# A nanobody against a Dyadobacter aminotransferase

The target was a class IV aminotransferase from Dyadobacter, or possibly one domain of it. Its site combined a helix with neighboring loops and strands. All structures and outcomes were computed, not measured, with each change judged by a score for the predicted interface.

Target sequence: MLCLETICIENRELKNLSYHEARLNKTRRELWGYEDEWDLNALLKVPDHVTESMHKCRVVYSKGIDKIQWEPYSPRAIRKIRRVYDDEIDYRYKYDNRDALNTLFAQRGDADEILIIKNGLVTDSNYCNVAFFDGTRWLTPASPLLPGTRRAHLLDEGIIQTAEIRESDIAKFSRIRLFNAMVDWAHAATLDVSLIA

Starting nanobody, numbered sequentially rather than by an antibody scheme: QVQLQESGGGLVQAGGSLRLSCAASGRTSSNFVMGWFRQAPGKEREFVTAISYSGGSTNYADSVKGRFTISRDNAKNTAYLQMNSLKPEDTAVYYCAGNNPGPGGSRDDNDYWGQGTQVTVSS

Folding the sequences together gives this model.
Amino acid sequence: MLCLETICIENRELKNLSYHEARLNKTRRELWGYEDEWDLNALLKVPDHVTESMHKCRVVYSKGIDKIQWEPYSPRAIRKIRRVYDDEIDYRYKYDNRDALNTLFAQRGDADEILIIKNGLVTDSNYCNVAFFDGTRWLTPASPLLPGTRRAHLLDEGIIQTAEIRESDIAKFSRIRLFNAMVDWAHAATLDVSLIA
Amino acid sequence: QVQLQESGGGLVQAGGSLRLSCAASGRTSSNFVMGWFRQAPGKEREFVTAISYSGGSTNYADSVKGRFTISRDNAKNTAYLQMNSLKPEDTAVYYCAGNNPGPGGSRDDNDYWGQGTQVTVSS
Repeated sequence: MLCLETICIENRELKNLSYHEARLNKTRRELWGYEDEWDLNALLKVPDHVTESMHKCRVVYSKGIDKIQWEPYSPRAIRKIRRVYDDEIDYRYKYDNRDALNTLFAQRGDADEILIIKNGLVTDSNYCNVAFFDGTRWLTPASPLLPGTRRAHLLDEGIIQTAEIRESDIAKFSRIRLFNAMVDWAHAATLDVSLIA
Repeated sequence: QVQLQESGGGLVQAGGSLRLSCAASGRTSSNFVMGWFRQAPGKEREFVTAISYSGGSTNYADSVKGRFTISRDNAKNTAYLQMNSLKPEDTAVYYCAGNNPGPGGSRDDNDYWGQGTQVTVSS
């Protein structure tokens, strides 16, 4: 069993590295009982081939580092979201194996993303945490499938707040925003909730 | 770049069985998800089932759960849909679908669709 961290690189700088390090060390402790703590700043050196454009760094790990990959990244446009349902899905750690998420994502048809409903609660999209706008505040599900690193950062800064969000609550909001480690909050895909089918 | 070809459709009596095949040709990845959608006359295309590359994960629409089984043979790059206990409401054009999941929501995601095969279930 392997886990991964996906770290944004812009202008040859690794972004939010402290949040990625904290999640990696917590995962190793909780999932496998490893108590040694890694210093990602010491372990990760941006290779010469990485340009100033957006890249991602994938760190695949368990007891040790399995591999580190550096790839250019361009975010996909999201215009339509499909609801999908799975009460049994388990993604509480960022597993390298995405089989369950990939088969849920296959349900999207002509939509660009999915919104996963678990036991009547809104959780995540296939690639992102989500937040909903109520006219004043951005609220994010209290029980996501995966607590993302950007989610952690946005919560610490008070930009988003947690709430229990049921599927039946979606119509009470105006907008949904999909965010992850790769795209700044201000530039994250933002849609009217009516585009969630 | 990927072509999908369905086969095995036809006419069958209610309660009967039918097996569909979908052969993929072209460049697929070790993450290639295969599945089936269907479209009845005058209705929107709906999801039927999907299977991960490894075969370790499957999803089924509630309407077919327990009656339909998806499988795949990666040596032949082919997915199969075994349809048992067929009902008249299963009558539709069945479309094979395939997807190479993109890296972390990048523009490189591609969806592929077959031409469709007619399944007609008579009472």

The binder's CDR2 met target Asp99 and Thr103 on the helix, and its framework covered target Gln107. CDR3 ran along the target loop from Tyr73 to Arg76, also reaching Tyr127 and Arg108. The starting design served as the first lead.

## CDR2 and CDR3 around the helix

Ile51Gln/Ser52His was predicted to be strongly deleterious. Binder His52 hydrogen-bonded to target Asp99, but Gln51 lost isoleucine's faint contact with target Thr103, and binder Asn59 lost its hydrogen bond there. The larger ring or the replaced isoleucine may have unsettled CDR2.

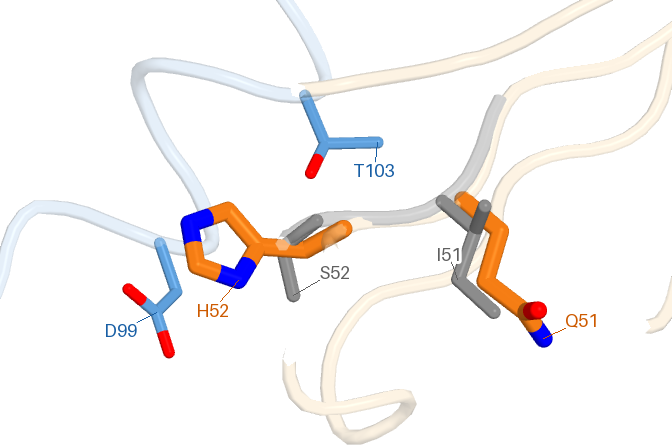
Ile51Gln/Ser52His beside target Asp99 and Thr103, with old side chains gray, new ones orange and target residues blue. Each close-up shows one of several predicted models, with close polar atoms joined by dashes; the discussion ignores those that don't recur across predictions.

Ser52Thr/Gly102Phe lowered predicted affinity. Binder Thr52 still lay against target Asp99, while Phe102 reached target Lys56 and kept its backbone bond to Tyr127. However, binder Ser106 left target Tyr73, and binder Arg107 lost its backbone bond to target Ser74, suggesting that the ring displaced CDR3.

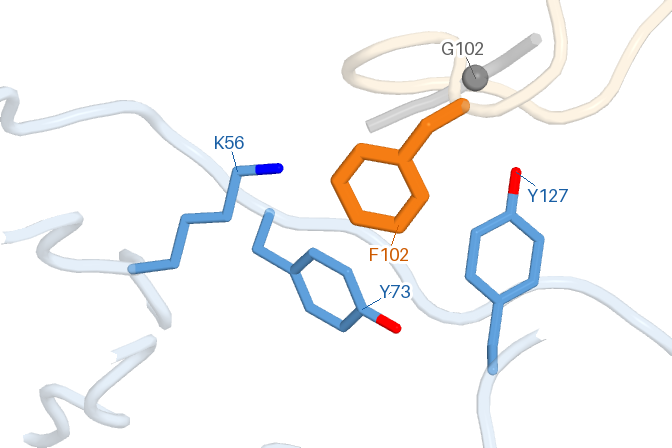
Gly102Phe with target Lys56, Tyr73 and Tyr127.

Ile51Asn/Asp109Glu was far inferior by the score. Binder Glu109 kept the salt bridge to target Arg76 and added Phe105 and Tyr127, while Asn51 still only grazed target Thr103. Hydrogen bonds from binder Asn59 to target Thr103 and binder Gly102 to target Tyr127 disappeared. Position 51 usually faces a nanobody's core, so a polar residue there may have disturbed CDR2.

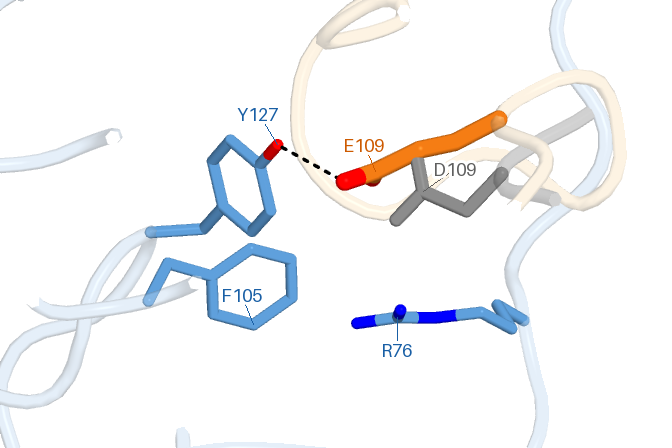
Asp109Glu with target Arg76, Phe105 and Tyr127.

Gly102Ser/Asn110Gln was predicted to be beneficial and became the current lead. Binder Ser102 retained the backbone bond to target Tyr127, and position 110 had no stable contact before or after. Binder Gly105 switched its backbone bond from target Arg76 to Tyr73, and binder Asp109 lost its salt bridge to Arg76. These contacts did not explain the gain.

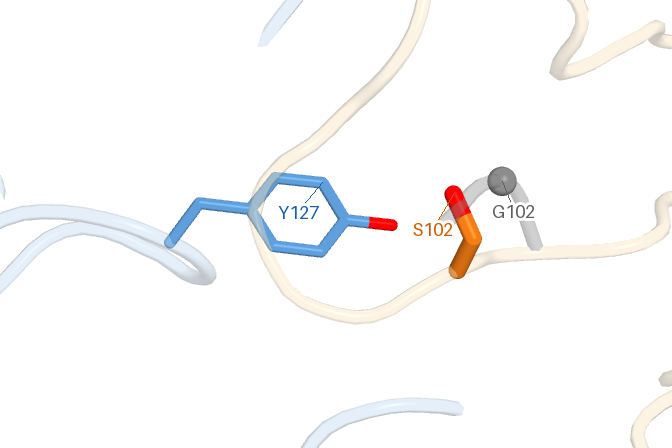
Gly102Ser beside target Tyr127.

Ser52Asp/Arg107Lys was predicted to weaken binding greatly. Binder Lys107 preserved arginine's contacts with target Ser74. Binder Asp52, however, put a negative charge beside target Asp99, which lost its hydrogen bond from binder Ser54. Repulsion was the likely cause.

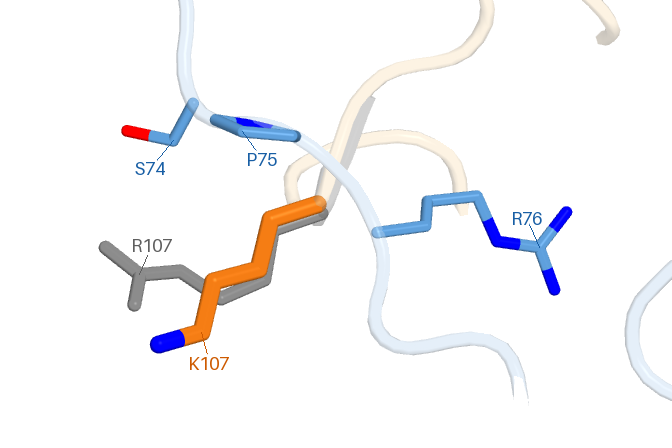
Arg107Lys beside target Ser74, Pro75 and Arg76.

## The center of CDR3 and the target's strands

With Pro103Val/Ser106Leu, predicted affinity fell sharply. Binder Val103 lost proline's backbone bond to target Lys56 and its contact with Arg98, and Leu106 lost serine's light contacts with the target loop. Backbone bonds to target Tyr127, Tyr73 and Ser74 also vanished, suggesting that CDR3 had shifted broadly.

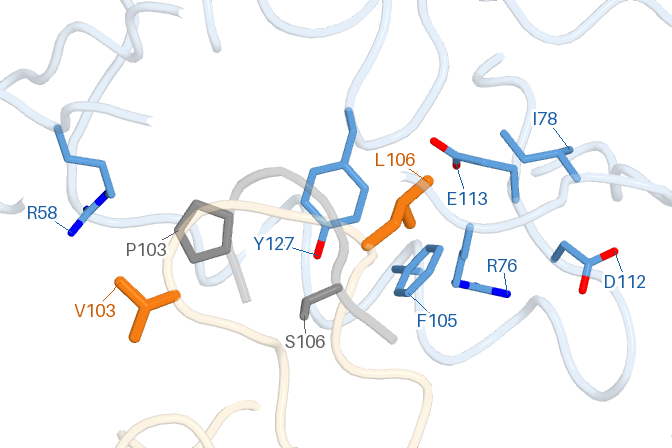
Pro103Val/Ser106Leu near target Arg58, Arg76, Ile78 and Tyr127, with the old binder laid onto the new pose.

Pro103Tyr/Gly104Val was predicted to be neutral, leaving the lead unchanged. Binder Tyr103 gave up the bond to target Lys56 but lay against Leu4, Arg58 and Arg98 and hydrogen-bonded to Asp96. Binder Val104 kept its backbone bond to target Tyr73 and filled space beside Thr6 and Met182. There was apparently room here, but added bulk brought no net gain.

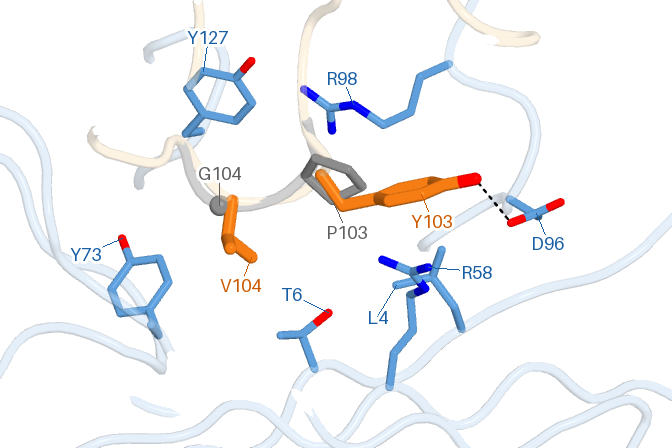
Pro103Tyr/Gly104Val among target Leu4, Thr6, Arg58, Tyr73, Asp96 and Arg98.

Gly104Glu/Asp111Ser was predicted to strengthen binding and was carried forward. Where glycine had offered only a backbone bond to target Tyr73, binder Glu104 also touched Tyr73 and Met182, hydrogen-bonded to Thr6 and formed a salt bridge with Lys56. Binder Ser111 replaced the salt bridge to target Arg108 with a hydrogen bond, and binder Gly105 returned to target Arg76. Glutamate's reach and charge plausibly drove the gain, though it was not tested alone.

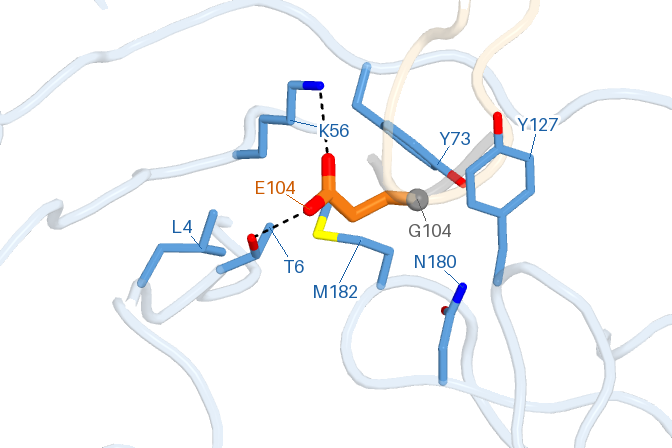
Gly104Glu among target Thr6, Lys56, Tyr73 and Met182.

Asn99Val/Glu104Asp left predicted affinity about the same and was not kept. The shorter binder Asp104 held target Lys56 but lost Thr6, Tyr73 and Met182. Binder Val99 settled against target Phe105 and Ala106, improving on asparagine's marginal contacts, and binder Asp109 regained its salt bridge to target Arg76. Gains and losses may have balanced.

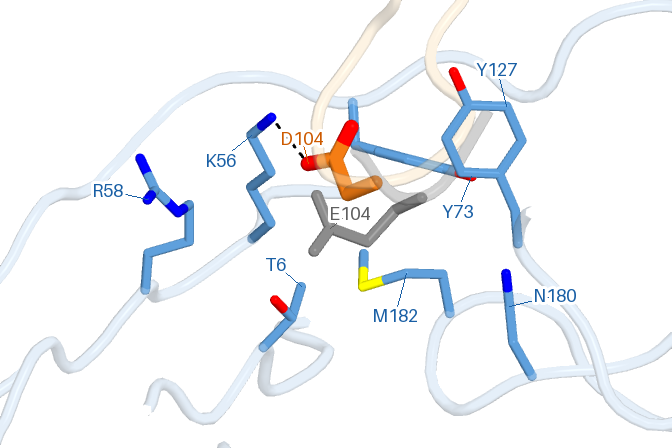
Glu104Asp with target Thr6, Lys56, Tyr73 and Met182.

## CDR2 and the CDR3 backbone

Ser52Thr/Pro103Ser was neutral by the score, so the lead stood. Binder Thr52 touched target Thr103 as well as Asp99, while binder Ser103 lost proline's contacts with target Lys56 and Arg98. Threonine's apparent tolerance here pointed to Phe102 as the problem in the earlier Thr52 variant.

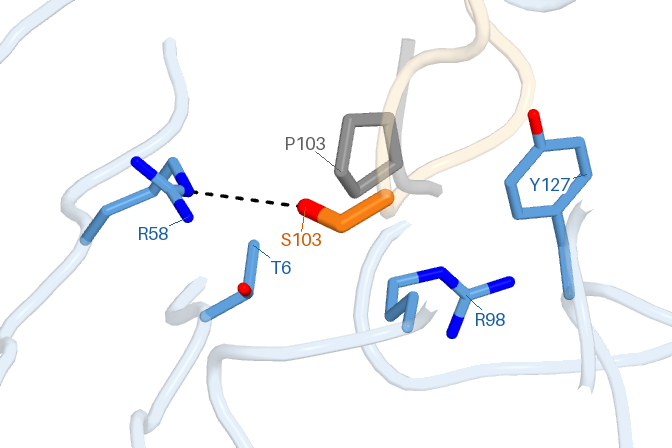
Pro103Ser near target Thr6, Arg58, Arg98 and Tyr127.

Ile51Asp/Ser52Tyr was predicted to be highly deleterious. The complex could not be modelled reliably, so the new contacts were unknown. A charge at a normally buried position and a large ring beside target Asp99 were both plausible causes.

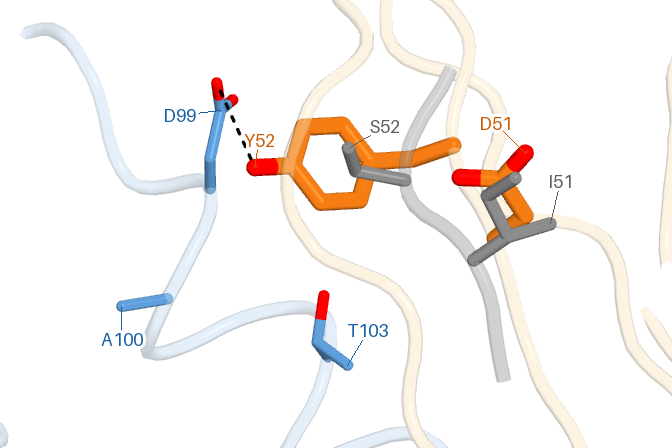
Ile51Asp/Ser52Tyr near target Asp99, Ala100 and Thr103.

Ile51Tyr/Gly105Phe was inferior by the score. Binder Tyr51 made no lasting target contact. Binder Phe105 lay against target Arg76, Ile78 and Tyr127, but its backbone bond moved from Arg76 to Tyr73, and binder Glu104 lost its Tyr73 bond and Met182 contact. The ring may have pushed its neighbor out of place.

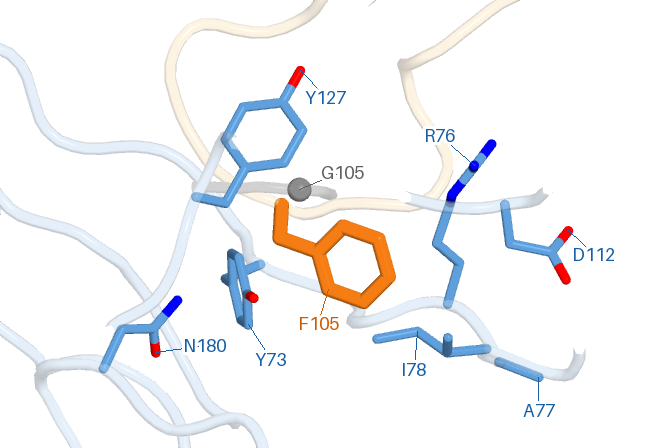
Gly105Phe among target Tyr73, Arg76, Ile78 and Tyr127.

## CDR3 and the end of the helix

Asp109Glu/Ser111Lys raised predicted affinity and became the current lead. Binder Glu109 kept aspartate's bonds to target Arg108 and Tyr127 while extending to Arg76 and Phe105. Binder Lys111 gave up serine's bond to target Arg108 and sat near that like charge, but hydrogen-bonded to the backbone of target Gly109 and Ala111. Exposed carbonyls beyond a helix's end generally suit lysine. The result also cast suspicion on Asn51 in the earlier Glu109 variant.

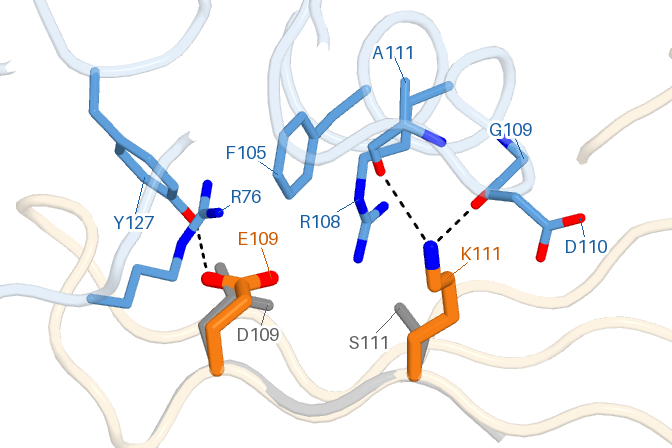
Asp109Glu/Ser111Lys with target Arg76, Phe105, Arg108, Gly109, Ala111 and Tyr127.

Asn99Val/Glu104Asp, repeated on this lead, was predicted to weaken binding severely. Binder Asp104 again kept only target Lys56. This time binder Asn99 had been hydrogen-bonded to target Arg108, and Val99 found no stable partner. Backbone bonds from binder Pro103 and Gly105 were lost too. A previously neutral pair thus became costly, perhaps because nothing offset the shortened side chain.

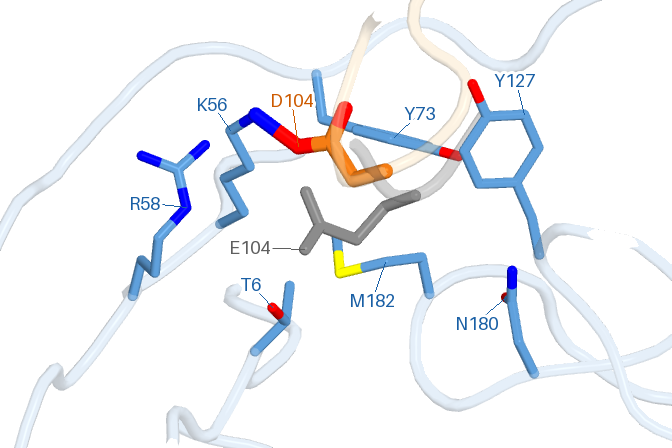
Glu104Asp beside target Thr6, Lys56, Tyr73 and Met182.

Gly105Ala/Glu109Asp was predicted to be deleterious. Binder Ala105 kept the backbone bond to target Arg76 and touched Tyr127, but binder Asp109 lost target Phe105 and the Arg108 salt bridge. Binder Glu104 also left target Met182, as it had in the Gly105Phe variant. Either the shorter acid or crowding at position 105 could have been responsible.

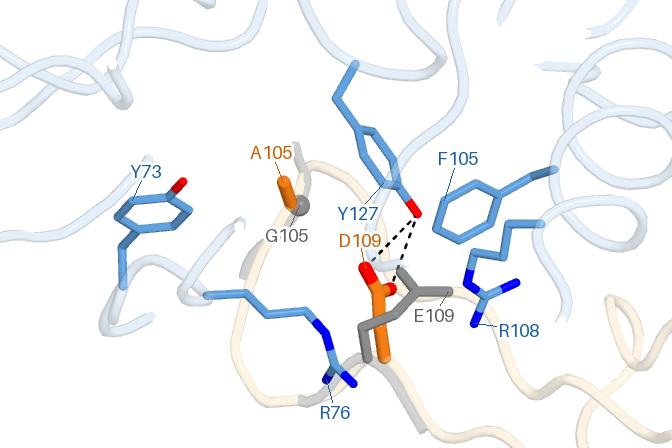
Gly105Ala/Glu109Asp with target Tyr73, Arg76, Phe105, Arg108 and Tyr127.

For Ser52Phe/Pro101Leu, predicted affinity was much lower. Binder Phe52 added target Asn102 to its Asp99 contact, and binder Leu101 reached beyond target Asn102 to Phe105. Yet binder Asn59 lost its hydrogen bonds to target Thr103 and Leu104, and binder Pro103 its bond to target Lys56. The extra bulk may have pried the loops away.

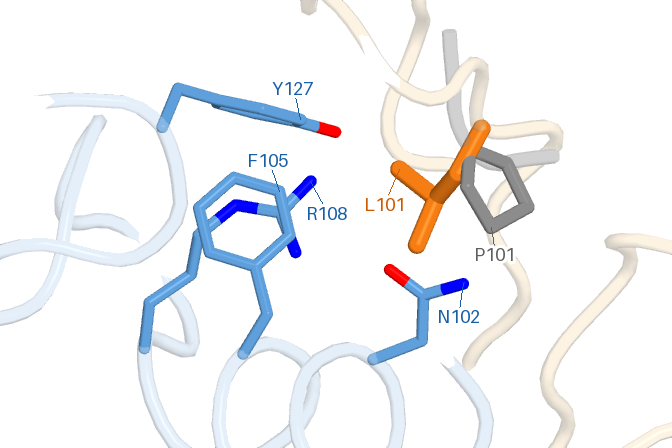
Pro101Leu with target Asn102, Phe105, Arg108 and Tyr127.

## The whole interface

The best design carried Gly102Ser/Gly104Glu/Asp109Glu/Asn110Gln/Asp111Lys. It was far superior to the start by the score, and its interface was confidently predicted.

Final sequence: QVQLQESGGGLVQAGGSLRLSCAASGRTSSNFVMGWFRQAPGKEREFVTAISYSGGSTNYADSVKGRFTISRDNAKNTAYLQMNSLKPEDTAVYYCAGNNPSPEGSRDEQKYWGQGTQVTVSS

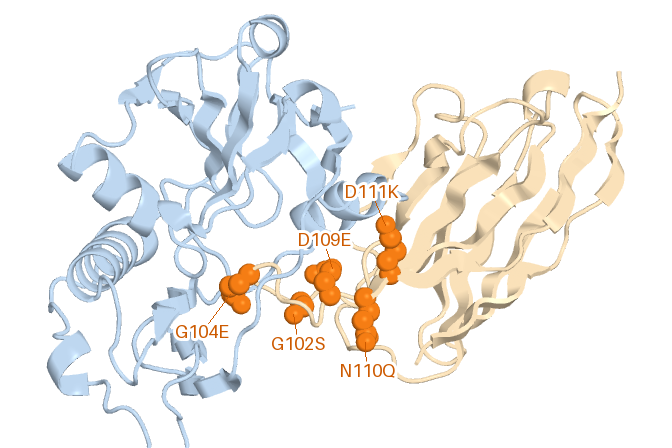
The final complex, with the target pale blue, the binder pale orange and side chains that differ from the start as orange spheres.

The predictions favored long acidic side chains in CDR3: Glu104 to reach target Thr6, Lys56, Tyr73 and Met182, and Glu109 to span target Arg76, Phe105, Arg108 and Tyr127. Binder Lys111 suited the backbone past the helix, with binder Asn99 bonding to target Arg108. Small residues, Ser102, Gly105 and Ser106, appeared to preserve CDR3's backbone bonds, while position 103 was more permissive.

In CDR2, the predictions favored Ile51 and a small hydroxyl side chain at 52, with Ser54, Ser57 and Asn59 hydrogen-bonding to target Asp99 and Thr103. Because mutations came in pairs, these assignments remained inferences. The changes to avoid appeared to be replacing Ile51, putting a ring or negative charge at 52, shortening either glutamate, and adding bulk that gained contacts at the expense of existing hydrogen bonds.